# Design review: a minibinder for Anaplasma phagocytophilum tRNA (guanine-N(1)-)-methyltransferase

The target was the tRNA (guanine-N(1)-)-methyltransferase of Anaplasma phagocytophilum, an enzyme that methylates a guanine in tRNA. The site was an exposed strand edge with the helices and loops on either side.

Target sequence: MIFNVLTIFPQMFPGPLGVSNLGSALKKGLWTLNVFDIRAFANNKHNTVDDTPYGGGPGMLLRADVLGRCIDEVLSLHPNTKLMFTSPRGVSFTQDIARQTMNFDNITLLCGRFEGIDERVVDFYKLQEVSIGDYVLSGGELAAMVIIDTCVRMVPGVIGNAESLKQESMEGSLEYPQYTRPASWKGMEVPEVLLTGNHGEIEKWRRNASLSITAARRPDLLKDRYGENDVE

Starting 70-residue binder: MLVVRIDKEGANLKQPPKVFIDQEKNRARVEVVDEDHHWVNIHMKVYEEDKGIDKTVMYDGLTITAKLVD

Co-folded model of the target and the binder:
């Protein structure tokens, strides 16, 4: 599993991806991280990667010619790479998109900076734009780390318990409440059903708790049952 | 010919990085080995129109410079 990151801040990587299970997996070669410094692809005497937007507007954009040289080098090395761009206007990144992304063995993440990138780069390279939420970050690097983290956890041997991957949130409902020792904390007790050995009653309690939490916090996850038969 | 120079001022590496050069494609891969935490490849390319110009990447206290020369 190979990830190529295109960034003006190579020093941000691997960052949090280099610790814990992901860092151990990186050291073992279960996944590979390739970093391309966009600044090294500048082709002018001042090594500039940005310029003001045509038509006016705030701030600067990443230049199409510099980005194009960087993307072209990645494509020369990896012709079948999946090209993605982290952008707040992108389609929301979900566990389902992460699973689809894992159908590729080589993935390229363009990390935006400034006010964004030249739109011709999006159009020419057919970038899949992906958002990690309805907020604006100072750059795309953190969003790329979220995408890599989510994907790499699904690589065999990275997470020690494959059953944990099956029971994660966003598998159609939110995760049930969990408890551990101590049994009593701040006058608050662990639900008694969880202290029994009755796995049937525990499973029933967990399903009901999951549905209750989902209905309260994410009712949209329950709407599939109604969807395609609506007349709009 | 592609020439790669690495300056280690400020670097806290226990092992030197490994450099792999493709002289036909004027590209380099620099393997930064962190025996405690990380394994990262820094990729560089120098185009013919940039011949004689230093292309520099700063990473983890390293200054990696690639230059295409005669």
């Amino acid at each position: 599993m190979i990830f190529n990151v295109l960034t003006i801040f190579p020093q941000m990587f691997p960052g949090p991806l280099g610790v814990s299970n992901l860092g151990s997996a990186l050291k073992k070669g279960l996944w590979t991280l390739n970093v391309f410094d966009i600044r090294a692809f500048a082709n002018n005497k001042h090594n500039t990667v940005d310029d003001t937007p045509y038509g006016g507007g705030p701030g600067m954009l990443l230049r199409a010619d510099v980005l194009g040289r960087c993307i072209d080098e990645v494509l020369s090395l990896h012709p079948n790479t999946k090209l993605m761009f982290t952008s707040p206007r992108g389609v929301s990144f979900t566990q389902d998109i992460a699973r689809q992304t894992m159908n590729f063995d080589n993935i390229t993440l363009l990390c935006g900076r400034f006010e964004g990138i030249d739109e011709r780069v999006v159009d020419f390279y057919k970038l899949q734009e992906v958002s990690i939420g309805d907020y604006v970050l100072s750059g795309g690097e953190l969003a790329a780390m979220v995408i890599i983290d989510t994907c790499v956890r699904m690589v065999p041997g990275v997470i020690g318990n494959a059953e944990s991957l099956k029971q994660e949130s966003m598998e159609g409902s939110l995760e049930y409440p969990q408890y551990t020792r101590p049994a009593s904390w701040k006058g608050m007790e662990v639900p008694e059903v969880l202290l029994t050995g009755n796995h049937g009653e525990i499973e029933k309690w967990r399903r009901n708790a999951s549905l209750s939490i989902t209905a309260a916090r994410r009712p949209d996850l329950l709407k599939d049952r109604y969807g395609e038969n609506d007349v709009e | 010919m592609l020439v790669v120079r690495i300056d280690k001022e400020g670097a806290n590496l226990k092992q030197p990085p490994k450099v792999f050069i493709d002289q036909e494609k004027n590209r380099a891969r620099v393997e930064v080995v962190d025996e405690d935490h990380h394994w990262v490849n820094i990729h560089m390319k120098v185009y013919e129109e940039d011949k004689g110009i230093d292309k520099t990447v700063m990473y983890d206290g390293l200054t990696i410079t690639a230059k295409l020369v005669d």

All structures and mutation effects described here were computed, not measured.

In the starting model, binder strand 4 paired with the target strand: the backbone of N41 hydrogen-bonded to target L33 and V35, and that of H43 to V35. On one flank, binder H38 and V40 rested against target P14. On the other, binder R27, K45, Y47 and D50 met target F41 and the helix bearing R69 and E73. Each round mutated the best design so far and was compared with it.

## The flanks at target G18 and F41

Round 1 tried H38I. Binder H38, in strand 4, had touched target P14 and G18 and hydrogen-bonded to the G18 backbone. The predicted affinity probably declined from that of the starting design. Isoleucine lost the hydrogen bond but still touched both residues and also reached target L26 and K27, a trade that did not clearly explain the result.

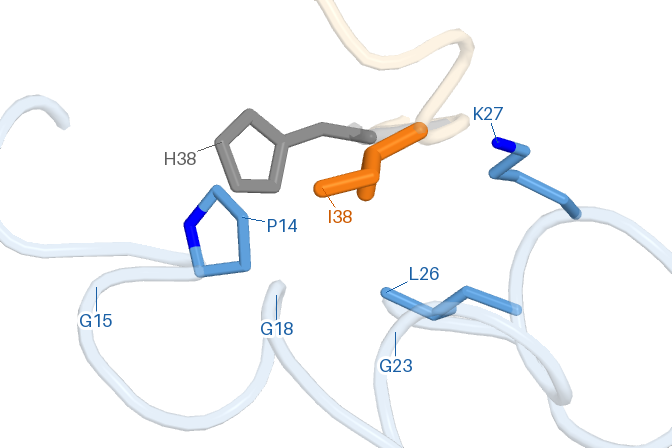
H38I near target P14, G18, L26 and K27, with the old side chain gray, the new one orange and target residues blue. Here and below, any dashes link polar atoms that lie close in one sampled model; the description keeps to bonds found in a majority of the models.

Round 2 tried Y47K in a binder loop, where tyrosine had lain against target F41 and R69 and hydrogen-bonded to the R69 backbone. Introducing it brought a large decline in predicted binding. The binder could not be placed reliably. A plausible cause was exchanging an aromatic ring for a positive charge beside the target's arginine.

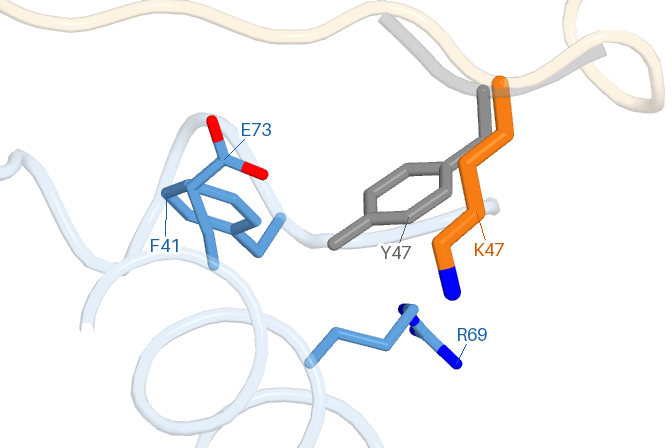
Y47K beside target F41, R69 and E73.

Round 3 tried H38E, again replacing the histidine that met target P14 and G18. This binder was predicted to stick far worse than the best design so far. Glutamate touched target P14, G18 and L26 without the hydrogen bond, and binder K45 lost contact with target F41. A negative charge may have been poorly accommodated among nonpolar groups and backbone carbonyls.

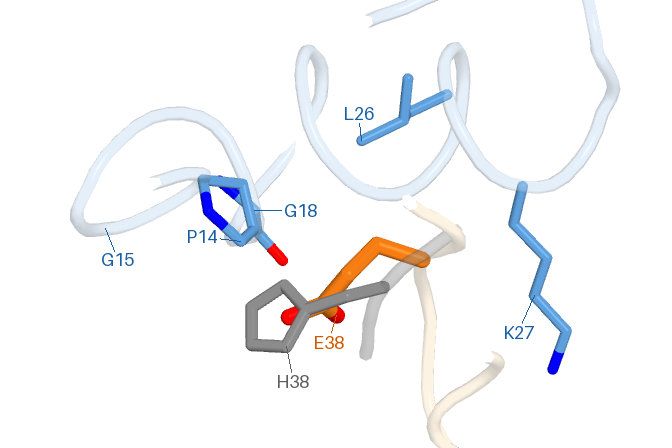
H38E with target P14, G18, L26 and K27.

## The central strand and its neighbors

Round 4 combined H43V+K45Y+Y47D. Binder H43 had hydrogen-bonded to target N34 and touched F36, while K45 had met target F41 and E73, and Y47 target F41 and R69. Predicted affinity fell steeply from the best design so far. No dependable complex emerged. Losing the ring at position 47 may have contributed, but the mutations could not be judged separately.

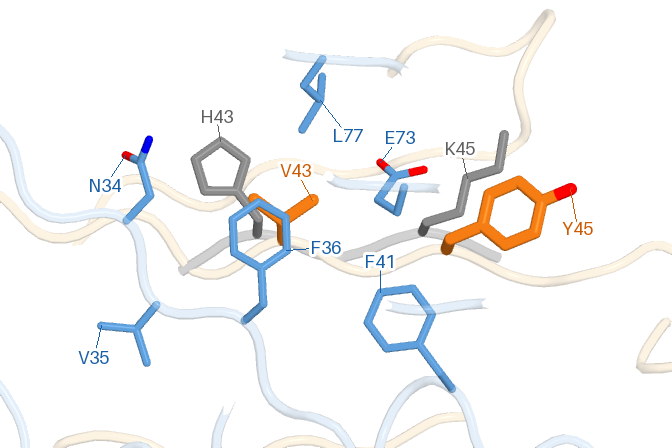
H43V and K45Y near target N34, F36, F41 and E73.

Round 5 made H38L+V40E+H43M along strand 4. Binder H38 had contacted target P14 and G18, V40 target P14 and V35, and H43 target N34 through F36. Together they produced a large drop in modelled binding. The binder's position was uncertain. Placing glutamate in the valine's nonpolar niche was one possible cause, though it was never tested alone.

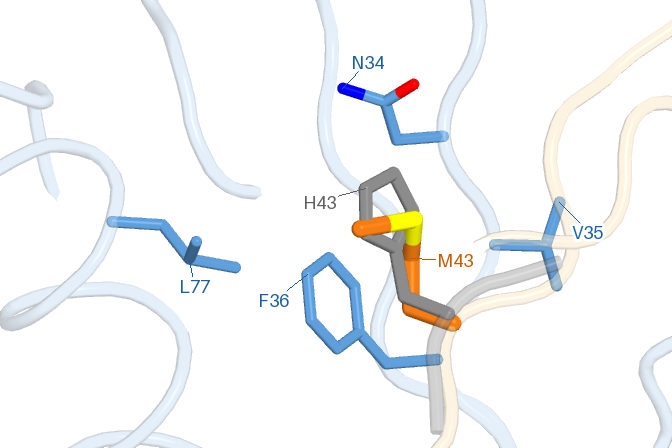
H43M with target N34, V35, F36 and L77.

Round 6 tried N41I. Besides its backbone pairing, binder N41 had touched and hydrogen-bonded to target N34. The variant was expected to hold the target less well than the best design so far. Isoleucine kept the pairing but lost both interactions with N34, and binder H38 and I42 lost contact with target G18 and V35, respectively. The amide side chain probably helped seat the strand.

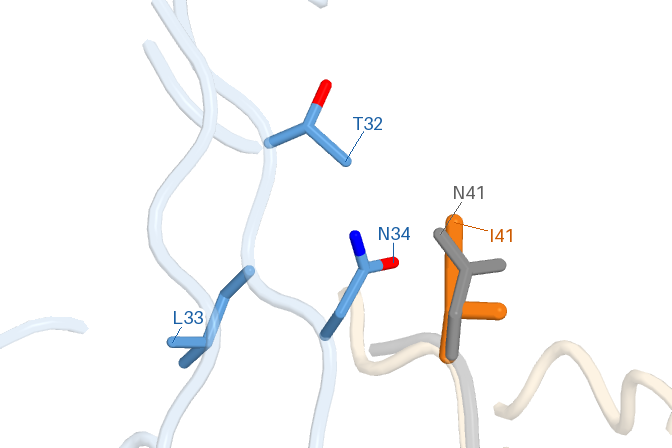
N41I opposite target T32, L33 and N34.

## The rim near target K27

Round 7 tried H38V, removing the histidine that lay on target P14 and G18. Predicted affinity stayed about level with the best design so far, and the mutation was not kept. Valine only grazed target L26, but binder D34 and E35 formed salt bridges with target K27. These may have compensated for the missing histidine contacts.

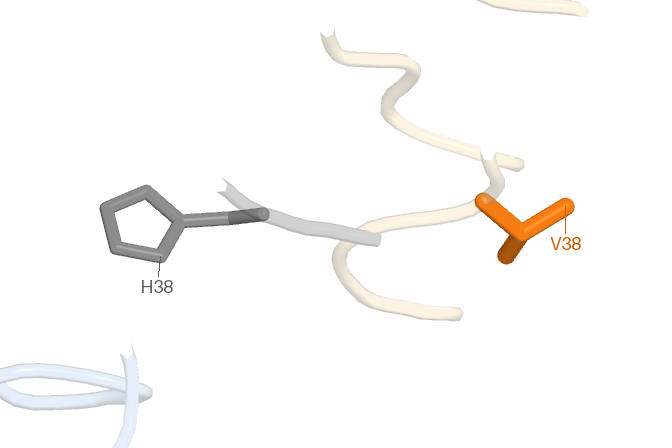
H38V, with the old binder laid onto the new pose and no target residue close enough to draw.

Round 8 tried D36Y at a binder loop position that had no consistent target contact. Introducing it led to a decline in predicted binding. Tyrosine merely brushed target K27. Binder V40 lost its contact with target V35, while I53, K55 and V57 gained contacts elsewhere on the target. These mixed changes offered no clear explanation.

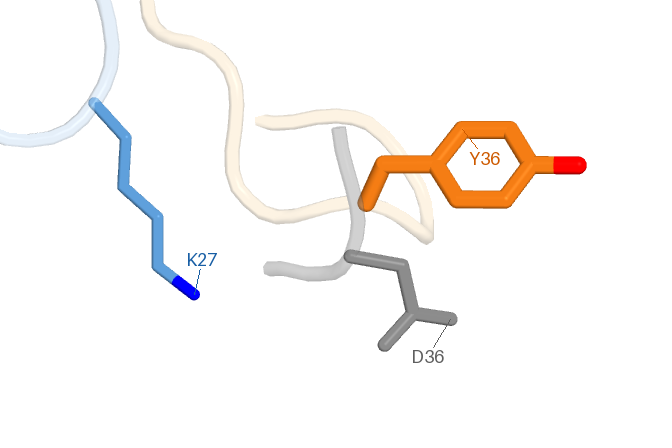
D36Y near target K27.

## Target F41 and the helix from R69 to L77

Round 9 combined R27H+H37G+K45V. Binder R27, in strand 3, had formed a salt bridge with target E73, hydrogen-bonded to S76 and touched L77. Binder H37 had skimmed target G23 and K27, and K45 had met target F41 and E73. This binder was predicted to stick far worse than the best design so far. It had no reliable placement, and the loss could not be assigned to one mutation.

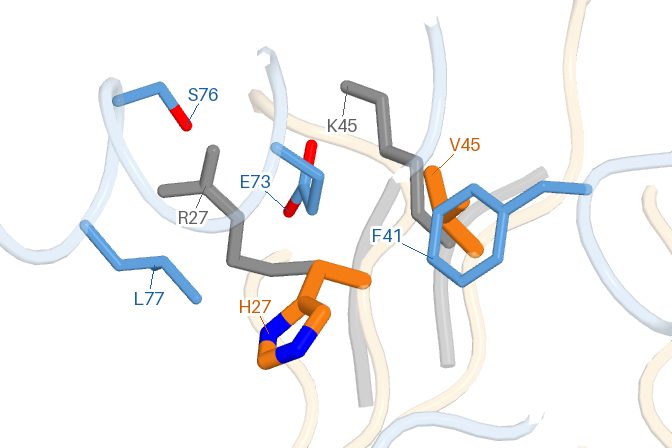
K45V and R27H with target F41, E73, S76 and L77.

Round 10 tried R27Y alone, replacing the arginine that engaged target E73, S76 and L77. Computed affinity dropped far below that of the best design so far. Again the complex was too uncertain to read. Tyrosine could not supply a positive partner for E73, which suggested that arginine's charge and reach mattered.

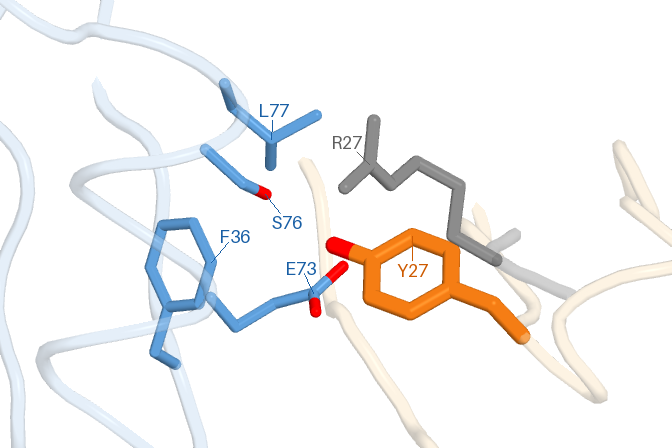
R27Y among target F36, E73, S76 and L77.

Round 11 tried Y47F, removing the hydroxyl from the tyrosine that touched target F41 and R69 and bonded to the R69 backbone. The change improved predicted binding, and this became the best design so far. Phenylalanine kept the packing without the hydrogen bond. Binder D34 gained a salt bridge to target K27 and W39 reached target P14, while H38 let go of target G18. The ring therefore seemed more important than the hydroxyl, though the gain may have arisen on the opposite flank.

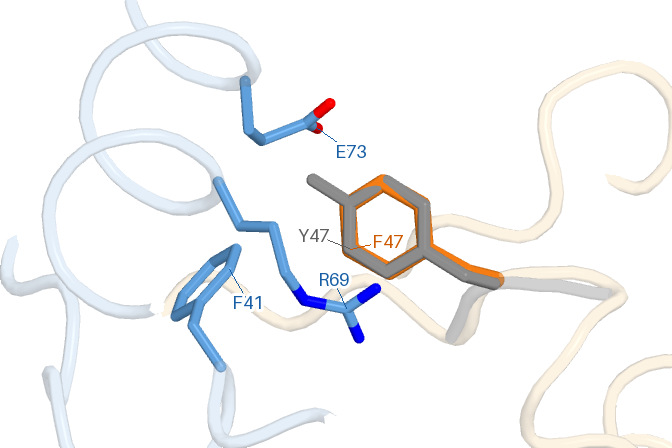
Y47F beside target F41, R69 and E73.

## The surface around target L26 and K27

Round 12 added W39P+F47Y+D60Q to the Y47F design. Binder W39, in strand 4, had covered target P14, G18, L26 and K27; F47 had touched target F41 and R69; and loop residue D60 had no regular partner. The variant was predicted to stick slightly better than the best design so far and was carried forward.

Proline touched only target L26, the restored tyrosine regained its bond to target R69, and glutamine grazed target F13 and P14. Binder H38 recovered its hold on target G18 and reached G23, while D34 lost target K27. The smaller, more rigid proline may have helped H38 settle, but no mutation was isolated.

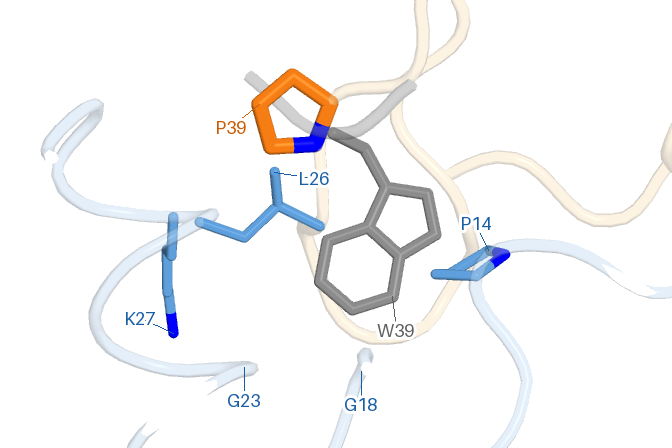
W39P with target P14, G18, G23, L26 and K27.

Round 13 tried H37G in strand 4, where histidine now rested on target K27. Predicted affinity rose slightly over the best design so far, and the mutation was kept. Glycine made only faint contact with K27, and nothing new formed elsewhere, so the contacts did not explain the gain. Extra backbone freedom near binder P39 was one possibility.

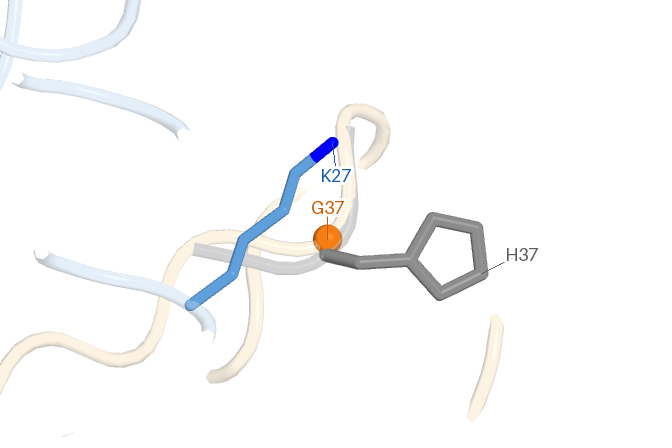
H37G next to target K27.

## The patch between target F41 and E73

Round 14 combined K45V+Y47H+T56V. Binder K45 had touched target F41 and E73, Y47 had engaged target F41 and R69, and T56, in strand 5, had brushed target D37 and A40. Introducing them gave a slight decline in modelled binding. All three positions kept their neighbors, with histidine also hydrogen-bonding to R69. Binder E49 gained a hydrogen bond to target N43, while D36 lost one to target K27. No single cause stood out.

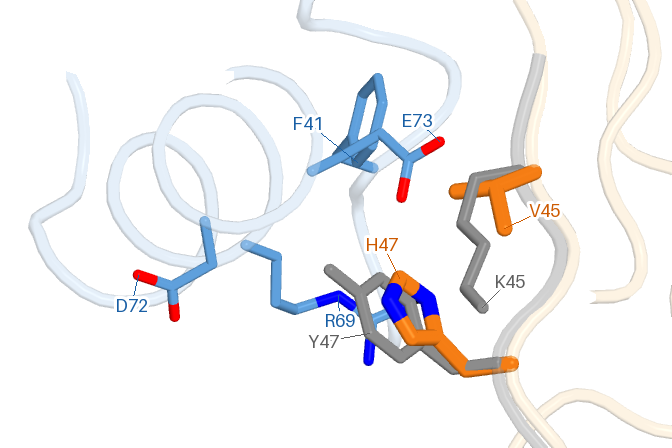
Y47H and K45V near target F41, R69, D72 and E73.

Round 15 tried K45V alone, shortening the strand 4 side chain that lay across target F41 and E73. This binder was predicted to stick worse than the best design so far. Valine still touched both, but binder D36 and H38 lost interactions with target K27, and V40 with target V35. Lysine's length and charge probably suited the neighborhood of E73 better. The milder decline in round 14 suggested that Y47H+T56V had offset part of the cost.

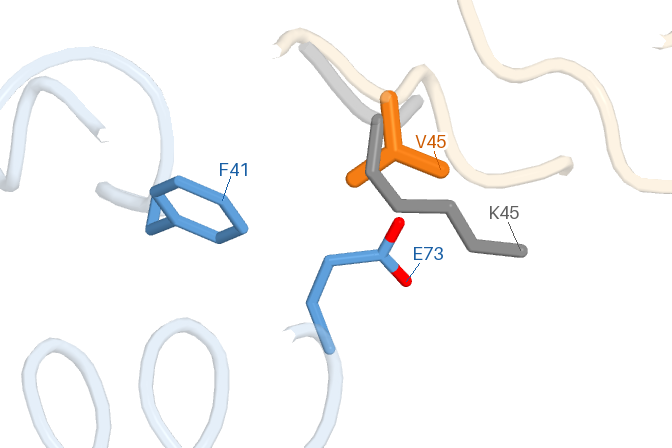
K45V with target F41 and E73.

## The whole interface

The best design overall came from round 13. It carried H37G+W39P+D60Q and was predicted to bind far better than the start, with a confidently modelled interface.

Final sequence: MLVVRIDKEGANLKQPPKVFIDQEKNRARVEVVDEDGHPVNIHMKVYEEDKGIDKTVMYQGLTITAKLVD

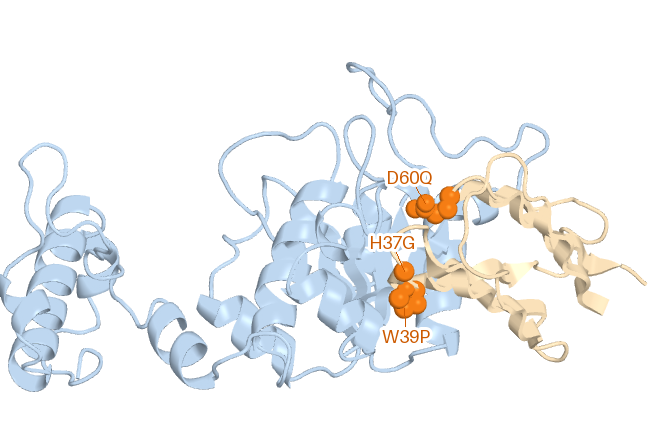
The final complex, with the target pale blue, the binder pale orange and side chains that differ from the start as orange spheres.

The predictions favored a binder strand paired with target L33 through V35, with a hydrogen-bonding asparagine at binder position 41 for target N34. Nonpolar V40 and I42, along with H43, completed the binder's core, and its V57 and Y59 added contacts beside it, though none of these was varied alone. Against target F41 and the R69 to L77 helix, the predictions favored long, positive side chains at binder positions 27 and 45 and an aromatic ring at 47, whose hydroxyl was dispensable.

Near target G18 and K27, they favored glycine at binder position 37, histidine at 38 (valine was tolerated) and proline at 39, the last assessed only alongside Q60. The binder substitutions they disfavored were glutamate and probably isoleucine at 38, lysine at 47, tyrosine at 27 or 36, and branched nonpolar side chains at 41 or 45.